# Substitutions in a minibinder against a Lactococcus glycerol-3-phosphate dehydrogenase domain

The site posed a mixed chemical problem: aromatic and aliphatic side chains lay among arginines and acidic residues, so a binder had to cover nonpolar surface while accommodating charges of both signs. The target was a glycerol-3-phosphate dehydrogenase C-terminal domain-containing protein from Lactococcus, possibly a single domain of it, and the binder was a helical design of 70 residues.

Target sequence: MKIHGAKETTERERQNWLYVYGSDKGKILALQNEDSSLALPLHPKYEFTGSEVIWAVREEMAQTLDDVLARRIRALFLDARIAKEMAPKVAQLMAKEMGKDEAWEKEQVESFLALADGYILK

Starting binder: SRPLTDREIDRRFYRMMIELIRARPSLSREQIINRARAIQEFLDRNAPRGSEMYQEQSEDIERMRAVFGV

Backbone model:
């Protein structure tokens, strides 16, 4: 079934975005009206945005970086290398939203990188 | 009882996937296979066959098996 890389991955990301969020898609995009920087891509390869991170924290009760990258936006399962590259920026967005400090950010990134390393094809 | 919503299925499915990934270093090959099968069985019972969710989550199980060599 899944043999091809970026194209199939991109299509799957869009499908996940639609069915996971359902009618909430518009509400997630509306967060960009509060802060236009939330429209910026978290990574050049995929269409993940900061508004998805903020939505996960505010409305989906995400409390950890794993919650966001593995359970909510699922970047880990789409492309673990990209998820690792996004991790510092996502943690920074979460920390700002949740009132956490830089030590929390470092702990979250370290924990997520360990999870991602356990999943990467060698 | 009441069918699970797509969101509930999705949340439980990826929770099981993450738990297996974190437990993997302490599991035998057979234990990994059995847990992956249990995740597929959860999906088979709860997600509509032919849905995008069923297809995509089944592919995630297949990819996980490839990563773990099972």
């Amino acid at each position: 079934m899944k043999i091809h890389g970026a194209k199939e991955t991109t299509e799957r990301e869009r499908q996940n975005w639609l069915y996971v969020y359902g009618s909430d898609k518009g509400k997630i995009l509306a967060l960009q009206n509060e802060d236009s920087s939330l429209a910026l891509p978290l990574h050049p390869k995929y269409e993940f945005t900061g508004s998805e991170v903020i939505w996960a924290v505010r409305e989906e009760m995400a409390q950890t970086l794993d919650d966001v990258l593995a359970r909510r936006i699922r970047a880990l399962f789409l492309d673990a290398r990209i998820a690792k590259e996004m991790a510092p920026k996502v943690a920074q967005l979460m920390a700002k939203e949740m009132g956490k400090d830089e030590a929390w950010e470092k702990e979250q990134v370290e924990s997520f990188l360990a999870l991602a390393d356990g999943y990467i094809l060698k | 009882s009441r069918p699970l919503t797509d969101r509930e299925i999705d949340r439980r499915f990826y929770r099981m996937m993450i738990e297996l990934i974190r437990a993997r270093p302490s599991l035998s090959r057979e234990q990994i296979i059995n847990r992956a099968r249990a995740i597929q069985e959860f999906l088979d019972r709860n997600a509509p066959r032919g849905s995008e969710m069923y297809q995509e989550q089944s592919e995630d199980i297949e990819r996980m098996r490839a990563v773990f060599g099972v």

All structures and binding effects described here were inferred by computation, not observed in experiments. Each trial modified the reference, meaning the best design up to that point, and was compared with it.

## Trial 1: R24->E and E52->M

Binder R24, in helix 1, grazed target G118, while E52, in helix 3, rested against target Q15. The double mutant was predicted to bind less avidly than the reference and was dropped. It could not be placed reliably on the target, and neither substitution could be singled out as the cause.

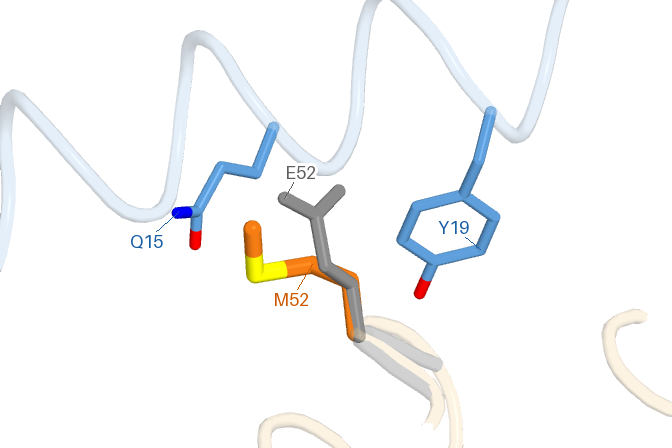
E52->M overlaid on the earlier pose near target Q15 and Y19, with the old side chain gray, the new one orange and target residues blue. The close-ups each come from a single predicted structure, whose polar contacts are dashed; a bond that most other predictions lack is treated as absent in the text.

## Trial 2: R24->Q

Glutamine removed the charge from binder R24, beside target G118. The variant was modelled as a roughly equivalent binder and was not kept. Q24 had no stable partner, although binder R7 gained contact with target Y21. The arginine at position 24 apparently contributed little here.

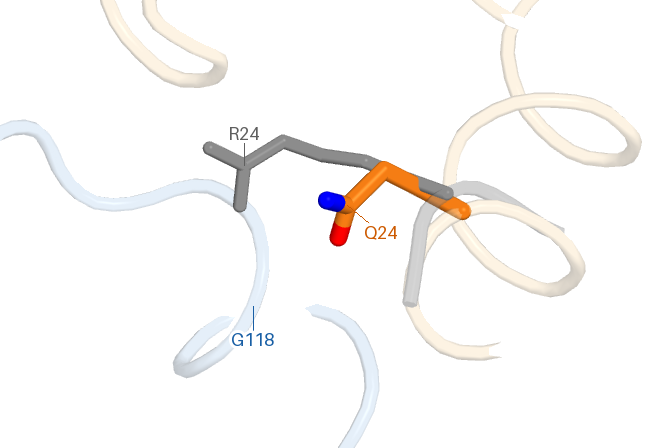
R24->Q beside target G118.

## Trial 3: Y14->A and E62->K

Binder Y14, in helix 1, lay against target R74 and F77, whereas E62, in helix 3, had no lasting contact. The pair underperformed the reference in predicted binding and was discarded. No dependable complex emerged. Losing the aromatic ring was a plausible cause, but the charge reversal was not tested separately.

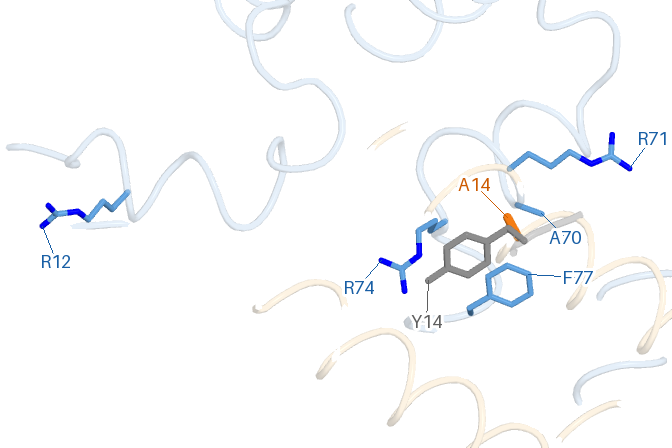
Y14->A with target R12, A70, R71, R74 and F77.

## Trial 4: R22->Y

Binder R22, in helix 1, formed a salt bridge with target D66 and leaned on L115. With tyrosine introduced, binding was expected to stay about the same, and arginine was retained. Y22 hydrogen-bonded to target D66 and still touched L115, suggesting that a neutral donor with some nonpolar bulk could do both jobs.

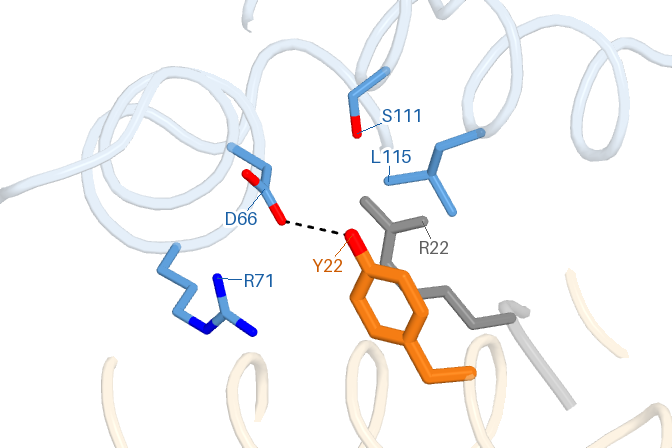
R22->Y with target D66, R71, S111 and L115.

## Trial 5: I21->Y and E56->W

Binder I21, in helix 1, sat among target F77, L115 and Y119, and E56, in helix 3, met target R12 and Q15. Predicted engagement was reduced, so the reference stood. The variant had no well-defined placement. Either large ring might have crowded the interface, and tryptophan also removed a negative charge beside target R12.

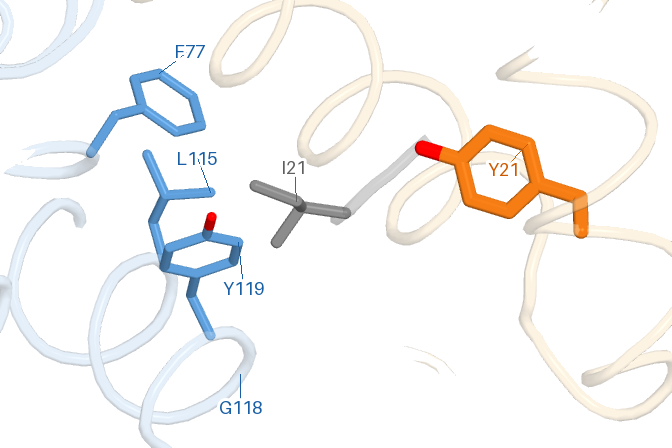
I21->Y overlaid on the earlier pose, with target F77, L115, G118 and Y119.

## Trial 6: I18->L and E56->L

Binder I18, in helix 1, contacted target A70, R71, F77 and L115, while binder E56 adjoined target R12 and Q15. Weaker binding was computed for the two leucines, which were rejected. The binding geometry was uncertain. As in trial 5, losing the carboxylate may have mattered, though the altered branching at position 18 could also have contributed.

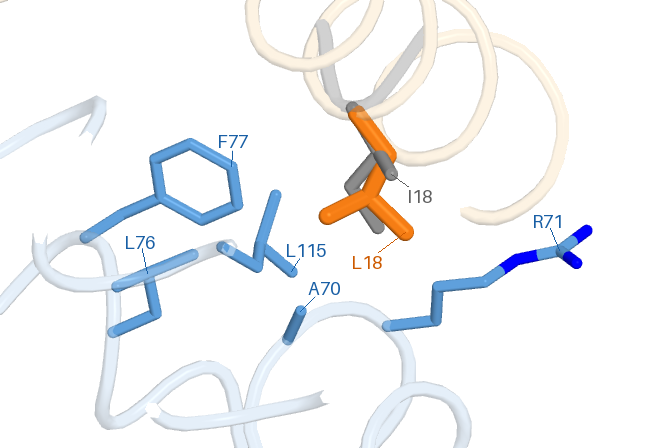
I18->L overlaid on the earlier pose, with target A70, R71, L76, F77 and L115.

## Trial 7: Q55->N

Binder Q55, in helix 3, had no consistent target partner. The asparagine mutant was predicted to bind much as the reference did and was not adopted. The shorter amide also stayed unengaged, and a new contact between binder I21 and target G118 brought no evident benefit.

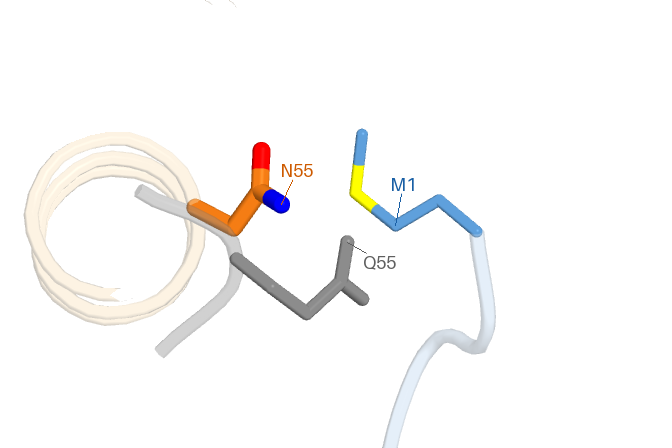
Q55->N with target M1.

## Trial 8: M53->V

Binder M53, in helix 3, rested on target Y19. Set against the reference, the valine variant was a comparable binder in the model, so methionine stayed. V53 reached the same ring, implying that a smaller nonpolar group sufficed.

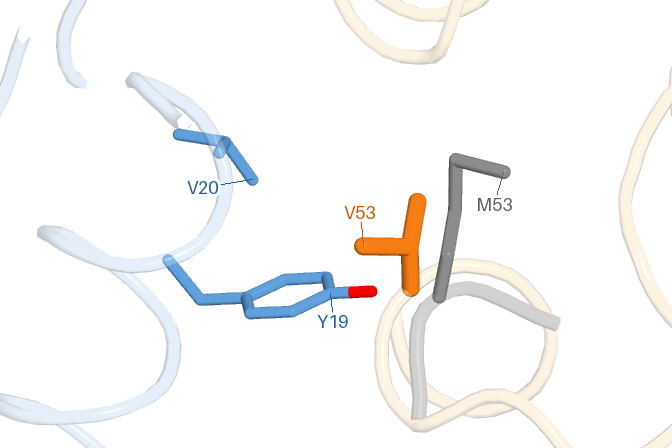
M53->V with target Y19 and V20.

## Trial 9: V67->P

Binder V67, late in helix 3, touched target Y119 and L121. The proline substitution fell short of the reference in predicted binding and was dropped. No trustworthy arrangement was found. Proline lacks a backbone amide hydrogen and may have distorted the helix where it met the target.

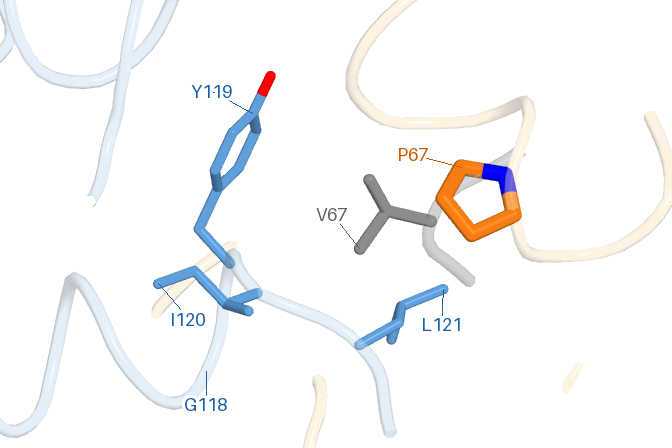
V67->P with target G118, Y119, I120 and L121.

## Trial 10: Q55->W and V67->F

Aromatic residues replaced the binder's unengaged Q55 and its V67, which adjoined target Y119 and L121. With both introduced, binding was expected to weaken, and neither was kept. The complex was poorly defined. Phenylalanine may have been too bulky, although an effect of the tryptophan could not be excluded.

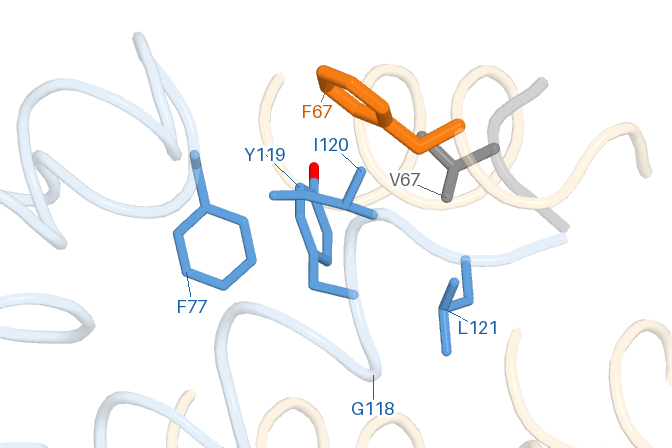
V67->F with target F77, G118, Y119, I120 and L121.

## Trial 11: I18->T

Threonine replaced binder I18, which was nestled against target A70, R71, F77 and L115. Predicted engagement improved greatly, and this variant became the reference.

T18 hydrogen-bonded to target R71 while staying against F77 and L115. Binder I21 also reached target G118, and binder R22 gained a hydrogen bond to the backbone of target S111. Threonine branches at the same carbon as isoleucine but is smaller and carries a hydroxyl. It probably suited this boundary between polar and nonpolar surface by giving the arginine a partner while preserving some packing.

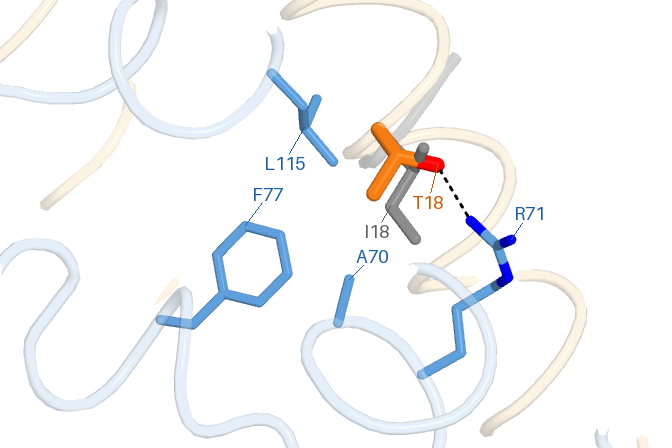
I18->T with target A70, R71, F77 and L115.

## Trial 12: D10->P

Binder D10, in helix 1, made a salt bridge with target R74. Essentially unaltered binding was computed for proline, which was not carried forward. P10 held no persistent contact, so the salt bridge seemed to offer little net benefit.

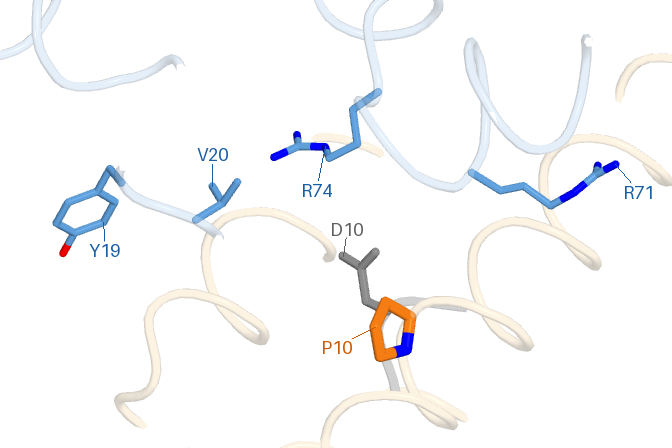
D10->P with target Y19, V20, R71 and R74.

## Trial 13: R7->Q and V67->N

Binder R7, in helix 1, formed a salt bridge with target E60, and binder V67 lay against target Y119 and L121. The double mutant was predicted to bind more avidly and became the reference.

Q7 gave up the salt bridge without finding another partner. N67 stayed against target Y119 and hydrogen-bonded to it, including to its backbone. Binder R24 gained hydrogen bonds to the target backbone at G118 and L121, and binder R11 settled against target R72. Polar anchoring around target Y119 was a likely explanation, but neither substitution was tested alone.

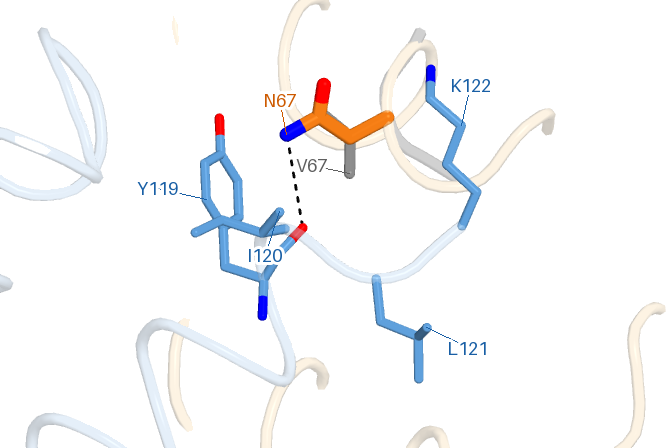
V67->N with target Y119, I120, L121 and K122.

## Trial 14: I21->M

Binder I21 now fitted against target F77, L115, G118 and Y119. The methionine variant was modelled as a far weaker binder than the reference and was rejected. The binder took up a different pose, leaving M21 without a stable contact. Since methionine is also nonpolar, this patch probably depended on the compact, branched shape of isoleucine.

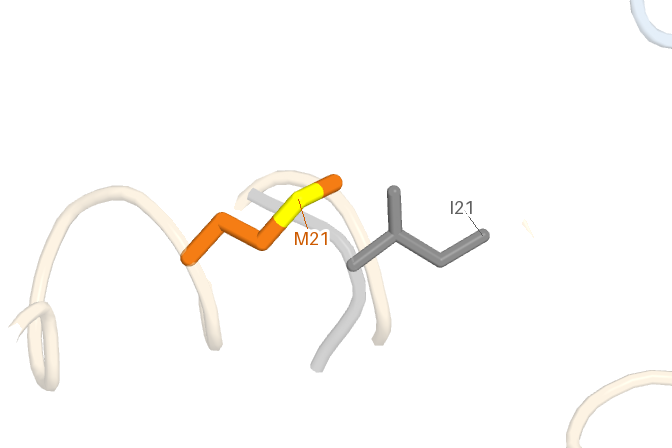
I21->M with the old binder overlaid on the new pose and no target residue near enough to draw.

## Trial 15: D10->N and E30->Q

Amides replaced two binder acids: D10, paired with target R74, and E30, in helix 2, which had no regular contact. The pair outperformed the reference in predicted binding, and both were carried forward.

N10 traded the salt bridge for a hydrogen bond to the backbone of target R71. Binder E56 gained contact with target Q15, and binder D60 left target F77 and formed a salt bridge with R12. Against this, binder R24 lost its hydrogen bonds to the target backbone, and binder R63 came near the like-charged target R12. These mixed changes did not point to a single cause.

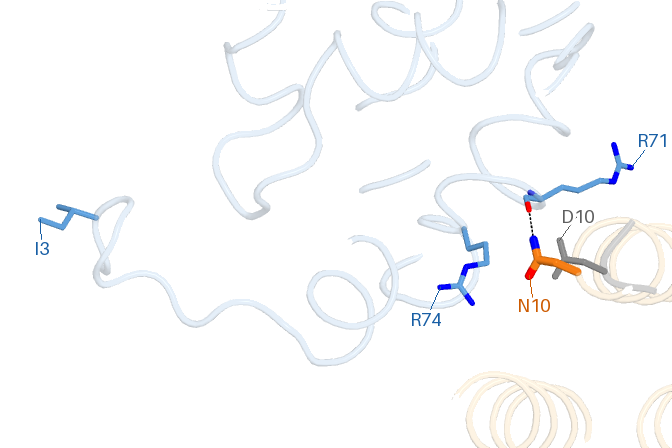
D10->N with target I3, R71 and R74.

## Trial 16: E56->I and N67->V

In this reference, binder E56 formed salt bridges with target R12 and R74, hydrogen-bonded to Y19 and touched Q15. Binder N67 only brushed target Y119, L121 and K122. With both substitutions introduced, binding was expected to weaken sharply, and they were discarded.

No reliable pose remained. Isoleucine could not reproduce the glutamate's polar interactions, which made their loss the likelier cause, although the return to valine may have contributed.

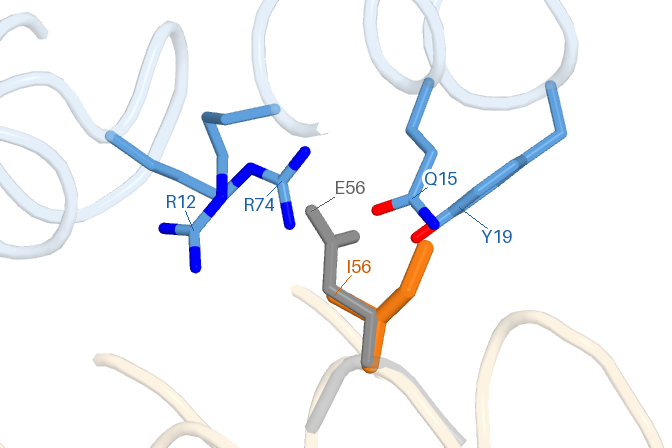
E56->I overlaid on the earlier pose, with target R12, Q15, Y19 and R74.

## Trial 17: Q7->K

Binder Q7 made only glancing contact with target E60. Predicted engagement improved with lysine, and the substitution was kept. K7 formed salt bridges with target D24 and E60 and hydrogen-bonded to the backbone of V20. The original arginine had bridged only to target E60, so the placement of the positive charge probably mattered as well as its presence.

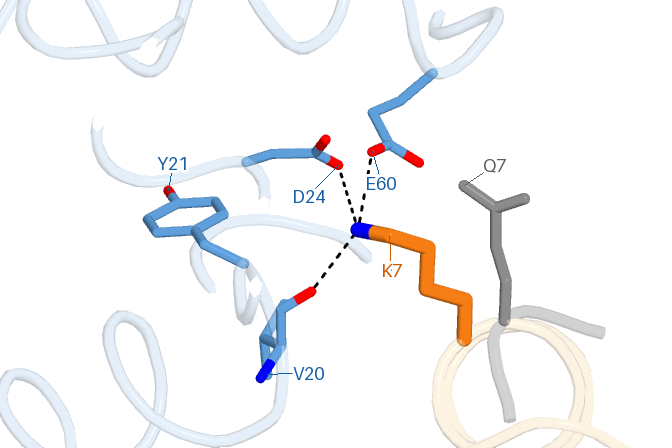
Q7->K with target V20, Y21, D24 and E60.

## The design with R7->K, D10->N, I18->T, E30->Q and V67->N

The trial 17 variant was the best overall. Its interface was modelled with confidence, and it was predicted to bind far better than the starting design.

Final binder: SRPLTDKEINRRFYRMMTELIRARPSLSRQQIINRARAIQEFLDRNAPRGSEMYQEQSEDIERMRANFGV

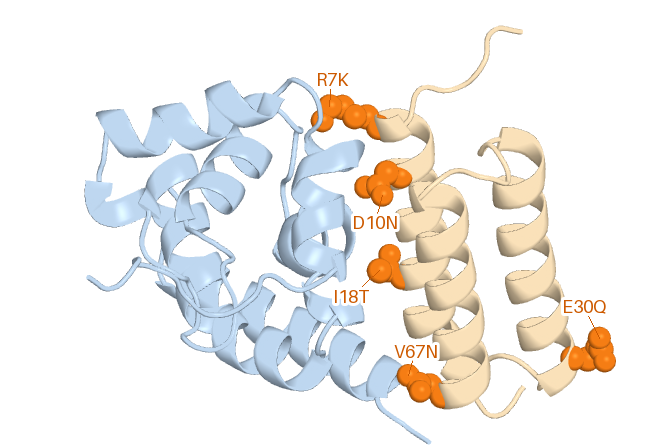
The whole final complex, with the target pale blue, the binder pale orange and side chains that differ from the start shown as orange spheres.

The predictions favored a closely fitted nonpolar center surrounded by polar partners. On binder helix 1, aromatic Y14, nonpolar M17 and branched I21 covered target F77, with I21 extending to target L115 and Y119. Beside them, position 18 favored a small hydroxyl-bearing residue facing target R71. Position 7 favored lysine near target D24 and E60, the latter shared with binder R11, and position 22 accepted arginine or tyrosine as a donor to target D66.

On binder helix 3, the favored design placed acidic E56 and D60 toward target R12, a nonpolar residue at position 53 against target Y19, and a small amide at position 67 by the backbone of target Y119. Neutral amides at binder positions 10 and 30 were favored as a pair, although neither held a steady contact in the final complex.

The predictions argued most directly against methionine at binder position 21 and proline at 67. They also disfavored truncating Y14, placing aromatic rings at 21 or 67, and making E56 hydrophobic, though each of those changes was tested only alongside another substitution.